Client: The target is a HicA family addiction module toxin from unclassified Caldilineaceae: MPRLTPMKPREVLKILKDNGFERIRQSGSHVILKGEIKDESNNIIVRVVVVPEHGEIPVGTLNDIVNRSGLGRKAFTR

The starting design is a 73-residue minibinder: MKRFFFRVGDEEMEAILRKGKLRVYPKGKNTPIIEVDMSGVDPEDLAREIVKEALEKYYPGEEAEFLRVEEEQ

Co-folded model of the target and the binder:
């Protein structure tokens, strides 16, 4: 099974952007991104992800990002 | 637990923030029309902005107006 490894913020932000997330706010050294999906009942599901823009993103934080993004682990493994 | 109250067109909305999940309900309904995973996001004003924007997409052509916030517990 591929395992998450630490990633640079630029790599994580690109994956999120390529998968329909957009930056909505910068809060200090953190970037906040939002993705939206409408379900079949026209309800809106919003996913908000916070990405640190300094240093390398540790596996624990990356796992939180994966879970909140709803993209699955494979989107973040290389 | 925080409750955010909005008006959009003729509808009143309650957004309930609990354990990092934000769910928006039309007044008197128990099925949400907007769900937001806010885990790890801190500022109250961001929650209000996200709900406002989502409500305006759900009700195109209407402006969502924040009314008040109530905090419980």
């Amino acid at each position: 099974m591929p395992r998450l490894t630490p990633m640079k913020p630029r790599e994580v932000l690109k994956i999120l952007k390529d998968n329909g997330f957009e930056r909505i706010r910068q809060s200090g050294s953190h970037v906040i991104l939002k993705g939206e999906i409408k379900d079949e009942s026209n309800n809106i599901i919003v996913r908000v992800v916070v990405v640190p823009e300094h240093g390398e993103i540790p596996v624990g934080t990356l796992n939180d990002i994966v879970n909140r993004s709803g993209l699955g682990r494979k989107a973040f493994t290389r | 637990m925080k409750r955010f109250f909005f008006r959009v067109g003729d509808e009143e909305m309650e957004a309930i923030l609990r354990k990092g999940k934000l769910r928006v309900y039309p007044k008197g309904k128990n099925t949400p029309i907007i769900e937001v995973d806010m885990s790890g996001v801190d500022p109250e004003d961001l929650a209000r902005e996200i709900v406002k924007e989502a409500l305006e997409k759900y009700y195109p052509g209407e402006e969502a107006e924040f009314l008040r916030v109530e905090e419980e517990q």

How does it sit on the target?

Consultant: The prediction cannot place it with any confidence. All structures and binding verdicts here are computed, not measured.

Client: The first step is Y58->F, in the binder's first helix, with no reliable contacts to go on. What happens?

Consultant: The predicted effect is negative, so the starting design remains the current lead. Without the hydroxyl the placement is still uncertain, and no contacts explain the loss.

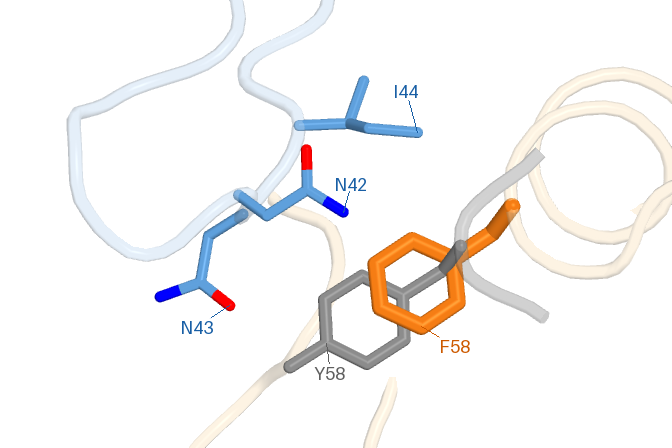
Binder substitution Y58->F near target N42, N43 and I44, with the old side chain gray, the new one orange and target residues blue. Here and below, any dashes link polar atoms that lie close in one sampled model; the discussion ignores those that don't recur across predictions.

Client: And E35->T, in the binder's fourth strand? The glutamate has no defined partner either.

Consultant: It is predicted to stabilize the complex and becomes the current lead. The binder now docks, with T35 forming backbone-to-backbone hydrogen bonds to target I44 and V46. Threonine favors strands, which may help this pairing, though removing the glutamate could matter as much.

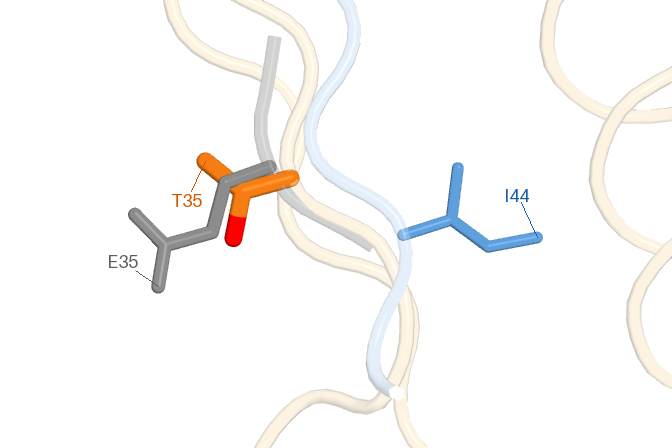
Binder substitution E35->T beside target I44.

Client: Binder D45, in the helix, forms a salt bridge with target R25. What does D45->E do?

Consultant: It is computed to be unfavorable, so D45 stays. The binder no longer has a dependable placement. Since the charge is unchanged, the extra length may be the difficulty.

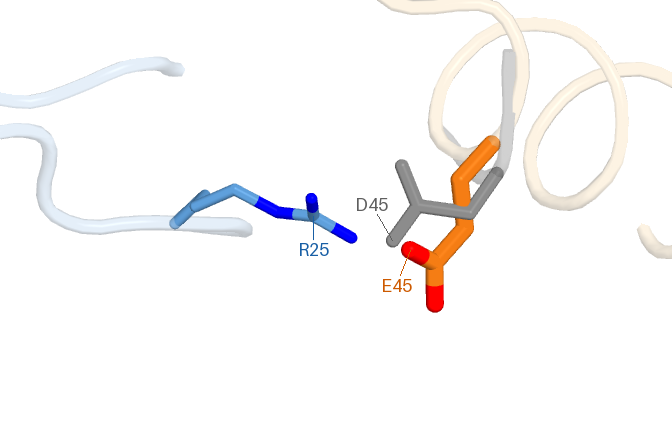
Binder substitution D45->E beside target R25.

Client: Binder P43, in a loop, only grazes that same R25. How about P43->D?

Consultant: That is a large predicted gain, making E35->T/P43->D the current lead. D43 takes over the salt bridge to target R25 from binder D45. Binder M38 and V41 settle against target V48 and I32, respectively, while the backbone of binder S39 loses a hydrogen bond to target R68. The new charge and freedom from proline's ring probably let the loop seat better.

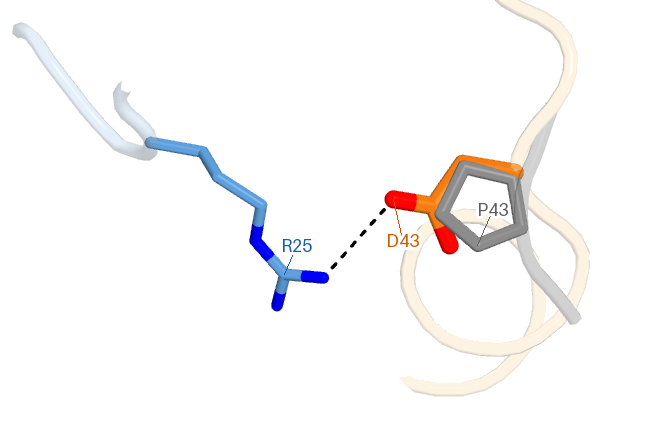
Binder substitution P43->D with target R25.

Client: In the binder's helix, E53 pairs with target K34 but lies near the like charge of target E36. What comes of E53->D?

Consultant: The score is essentially unchanged, and E53 is kept. Aspartate retains both the attraction and the repulsion, which may be why. Elsewhere, binder S39 regains its backbone bond to target R68 and binder I50 meets target I24, while binder V41 leaves target I32.

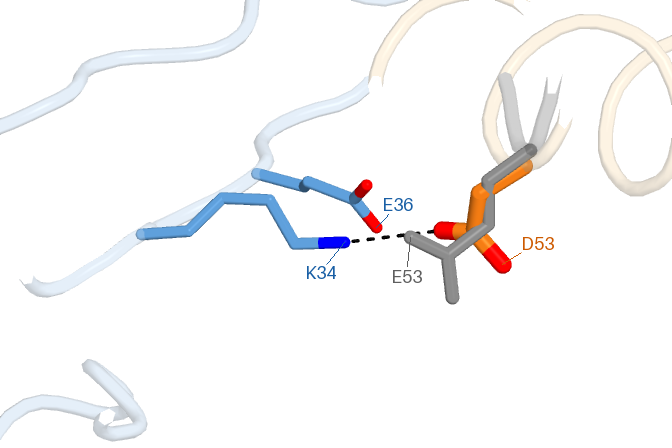
Binder substitution E53->D with target K34 and E36.

Client: Further along the helix, binder K57 rests against target E36 and forms a salt bridge with it, close to the positive target K34. What about K57->Y?

Consultant: It is predicted to destabilize the complex greatly and is dropped. Tyrosine lies against target I37 and I44 instead. Other contacts appear, including a salt bridge from binder D37 to target R68, but binder M38 leaves target V48. The additions apparently cannot replace that packing and the lysine's charge pair.

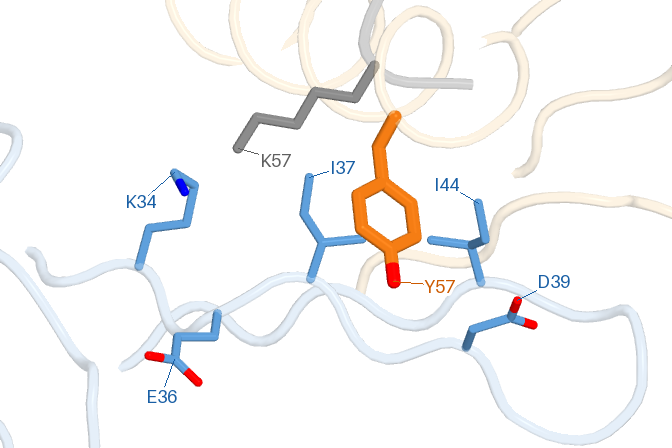
Binder substitution K57->Y among target K34, E36, I37, D39 and I44.

Client: Binder I34, in the fourth strand, makes only glancing contact with target I44. How does I34->T fare?

Consultant: It is far inferior by the score, so I34 stays. The docking becomes uncertain. Threonine is similarly branched but smaller and polar, so isoleucine may be supporting the binder's own fold.

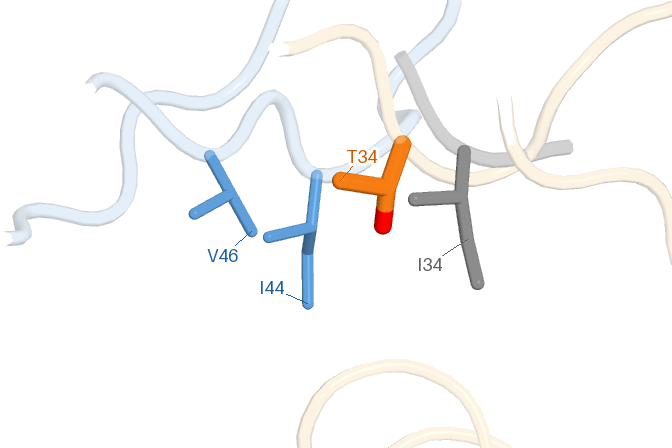
Binder substitution I34->T near target I44 and V46.

Client: L46, on the binder's helix, nestles against target I24, R25 and I32. What follows from L46->A?

Consultant: A large predicted loss, and the current lead stands. Alanine reaches only R25. Binder S39 gains contacts with target V48 and R68, while binder M38 loses V48. The short side chain probably leaves the target's two isoleucines poorly covered.

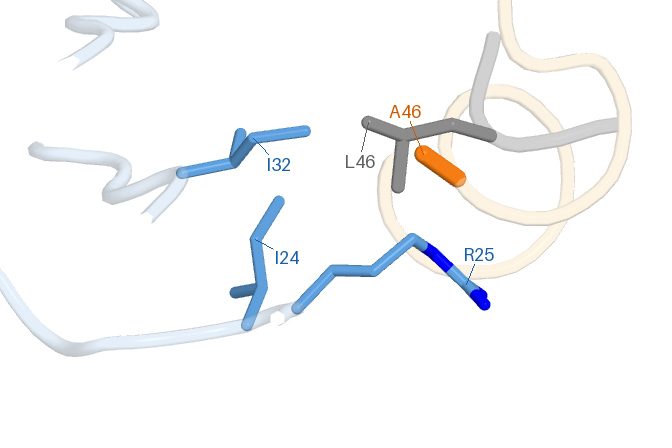
Binder substitution L46->A facing target I24, R25 and I32.

Client: Binder I33, in the fourth strand, shares a backbone hydrogen bond with target I44. And I33->P?

Consultant: The predicted effect is strongly negative, so it is set aside. Proline makes no lasting target contact, and binder M38 comes off target V48. Lacking an amide hydrogen and restricting the backbone, proline likely disrupts the strand pairing.

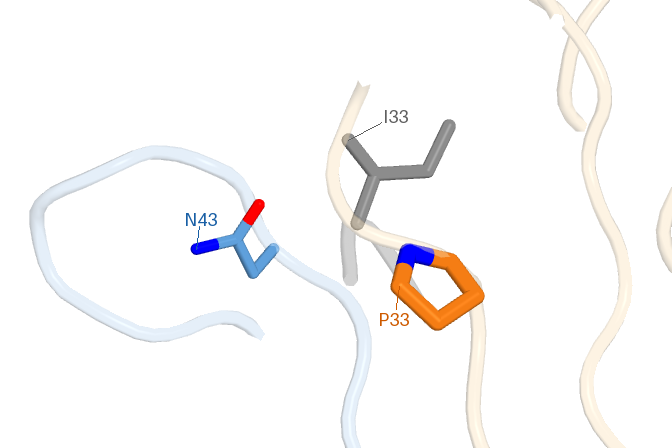
Binder substitution I33->P near target N43.

Client: Back at binder L46, with its contacts to target I24, R25 and I32, what does L46->Y give?

Consultant: It is computed to be highly unfavorable, and leucine is retained. No trustworthy arrangement of the complex emerges. Taken with alanine, this suggests a site suited to a medium-sized hydrophobic side chain.

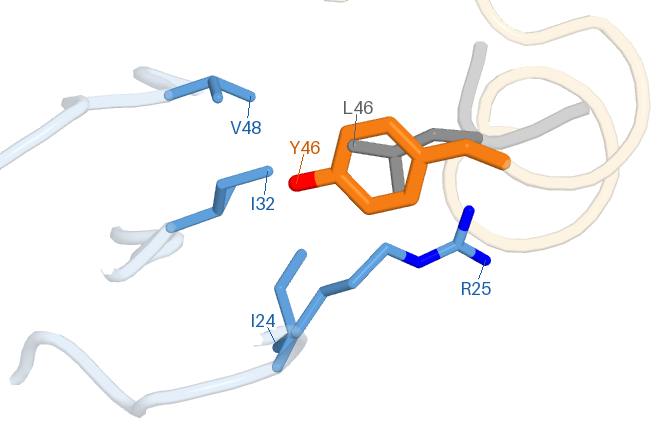
Binder substitution L46->Y with target I24, R25, I32 and V48.

Client: Binder T35 pairs through its backbone with target I44 and V46. What happens with T35->L?

Consultant: The predicted effect is about neutral, and T35 stays. Leucine makes the same backbone bonds. The earlier gain may therefore owe more to removing glutamate than to anything unique to threonine.

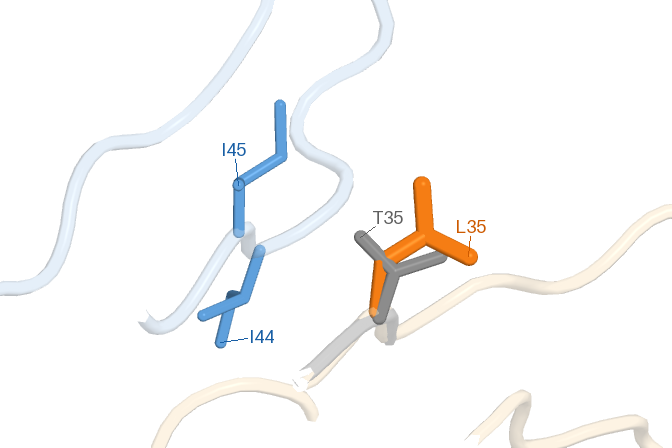
Binder substitution T35->L beside target I44 and I45.

Client: On the same strand, binder D37 has backbone hydrogen bonds with target V46 and V48. How does D37->W compare?

Consultant: It is inferior by the score and is not carried forward. The backbone bonds persist, and tryptophan leans on target R47. Binder S39, K57 and Y58 gain contacts, but binder V41 loses target I32. The contacts give no clear cause, though an acid may suit the nearby target arginines better.

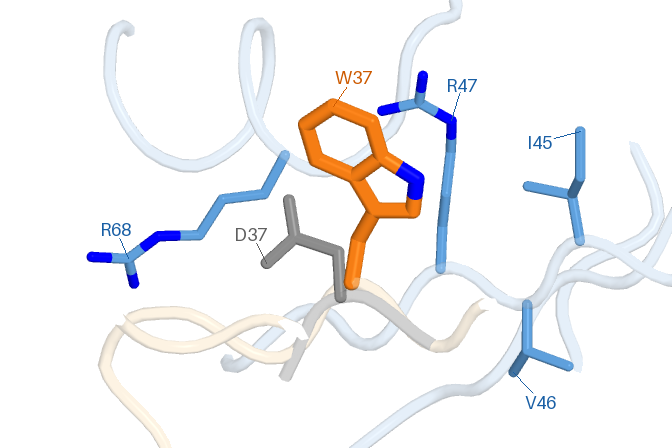
Binder substitution D37->W with target I45, V46, R47 and R68.

Client: I50, in the binder's helix, presses against target K34 and V46. What about I50->F?

Consultant: The predicted loss is large, so I50 remains. Phenylalanine keeps target K34 and reaches I24 and V48, but gives up V46. The bulkier ring may disturb how the helix lies on the target's sheet.

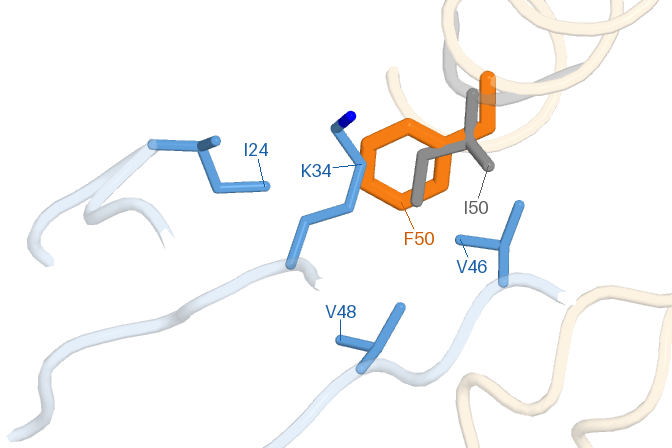
Binder substitution I50->F among target I24, K34, V46 and V48.

Client: This step returns to binder I34 and its light touch on target I44. What does I34->F do?

Consultant: It is predicted to destabilize the complex severely and is discarded. The binder again lacks a reliable position. With both a polar and an aromatic replacement faring badly, isoleucine's shape and hydrophobicity probably matter together.

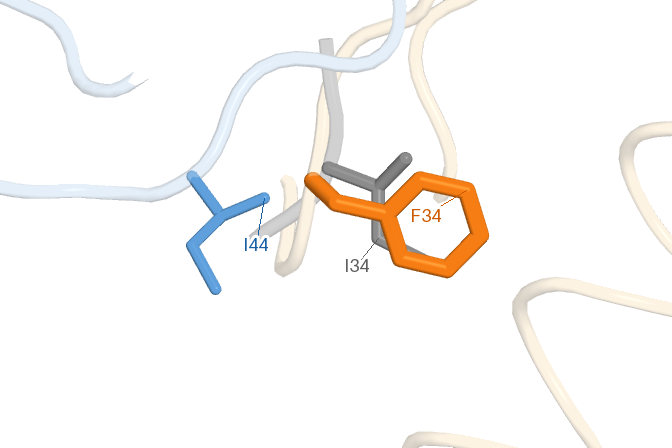
Binder substitution I34->F beside target I44.

Client: Binder M38, in the loop after that strand, sits against target V48. How does M38->A turn out?

Consultant: It is computed to be very unfavorable, so methionine stays. Alanine has no stable target contact. Binder V41 loses target I32, and binder I50 shifts from target V46 to I24. Methionine's bulk may help organize the surrounding packing.

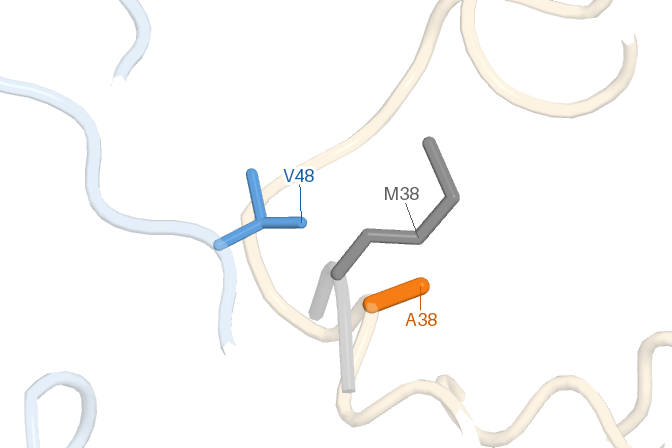
Binder substitution M38->A near target V48.

Client: Its loop neighbor, binder S39, hydrogen-bonds to target R68. What is the effect of S39->G?

Consultant: The predicted effect is positive, and it joins the current lead. Glycine only brushes target V48, V50 and R68, while binder D37 gains a salt bridge to R68. Binder M38 loses target V48, binder D43 its bridge to target R25, and binder L46 its contact with target I32. Glycine's flexibility may let the loop settle more comfortably, but the contacts alone do not explain the gain.

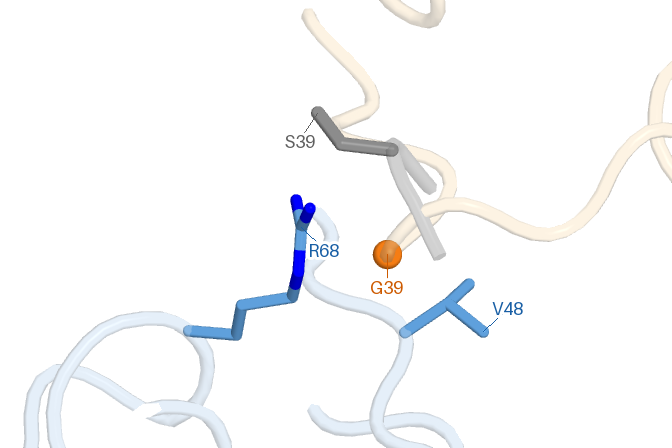
Binder substitution S39->G with target V48 and R68.

Client: Which design is best overall?

Consultant: E35->T/P43->D/S39->G, which is far superior to the start by the score and has a confidently predicted interface. Its sequence is: MKRFFFRVGDEEMEAILRKGKLRVYPKGKNTPIITVDMGGVDDEDLAREIVKEALEKYYPGEEAEFLRVEEEQ

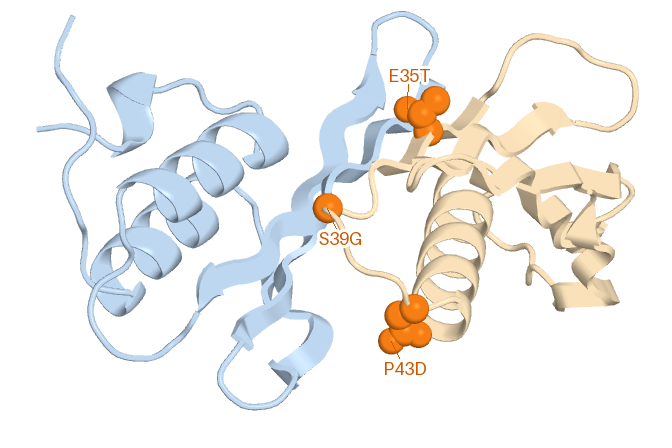
The whole final complex, with the target pale blue, the binder pale orange and the side chains that differ from the start as orange spheres.

Client: What does this target want from a binder?

Consultant: The predictions favor a binder strand paired with the target's, joining the backbones of binder I33, T35 and D37 to target I44, V46 and V48. Position 35 accepts threonine or leucine, while position 34 prefers isoleucine despite scarcely meeting the target.

They also favor closely fitted hydrophobic packing. Binder V36 and I50 cover target V46, binder V41 meets target I32, binder L46 lies on target I24 and R25, and binder Y58 rests on target I44.

Complementary charges surround that packing: binder D37, E49, E53 and K57 pair with target R68, R25, K34 and E36, respectively. Either acid serves at 53. In the binder's loop, the predictions prefer M38, D43 and G39, although none holds a firm target contact in the final model.

On the binder, they argue against proline at 33, threonine at 34, glutamate at 35 or 45, shrinking M38 or L46 to alanine, and the aromatic replacements tried at 34, 37, 46, 50 and 57.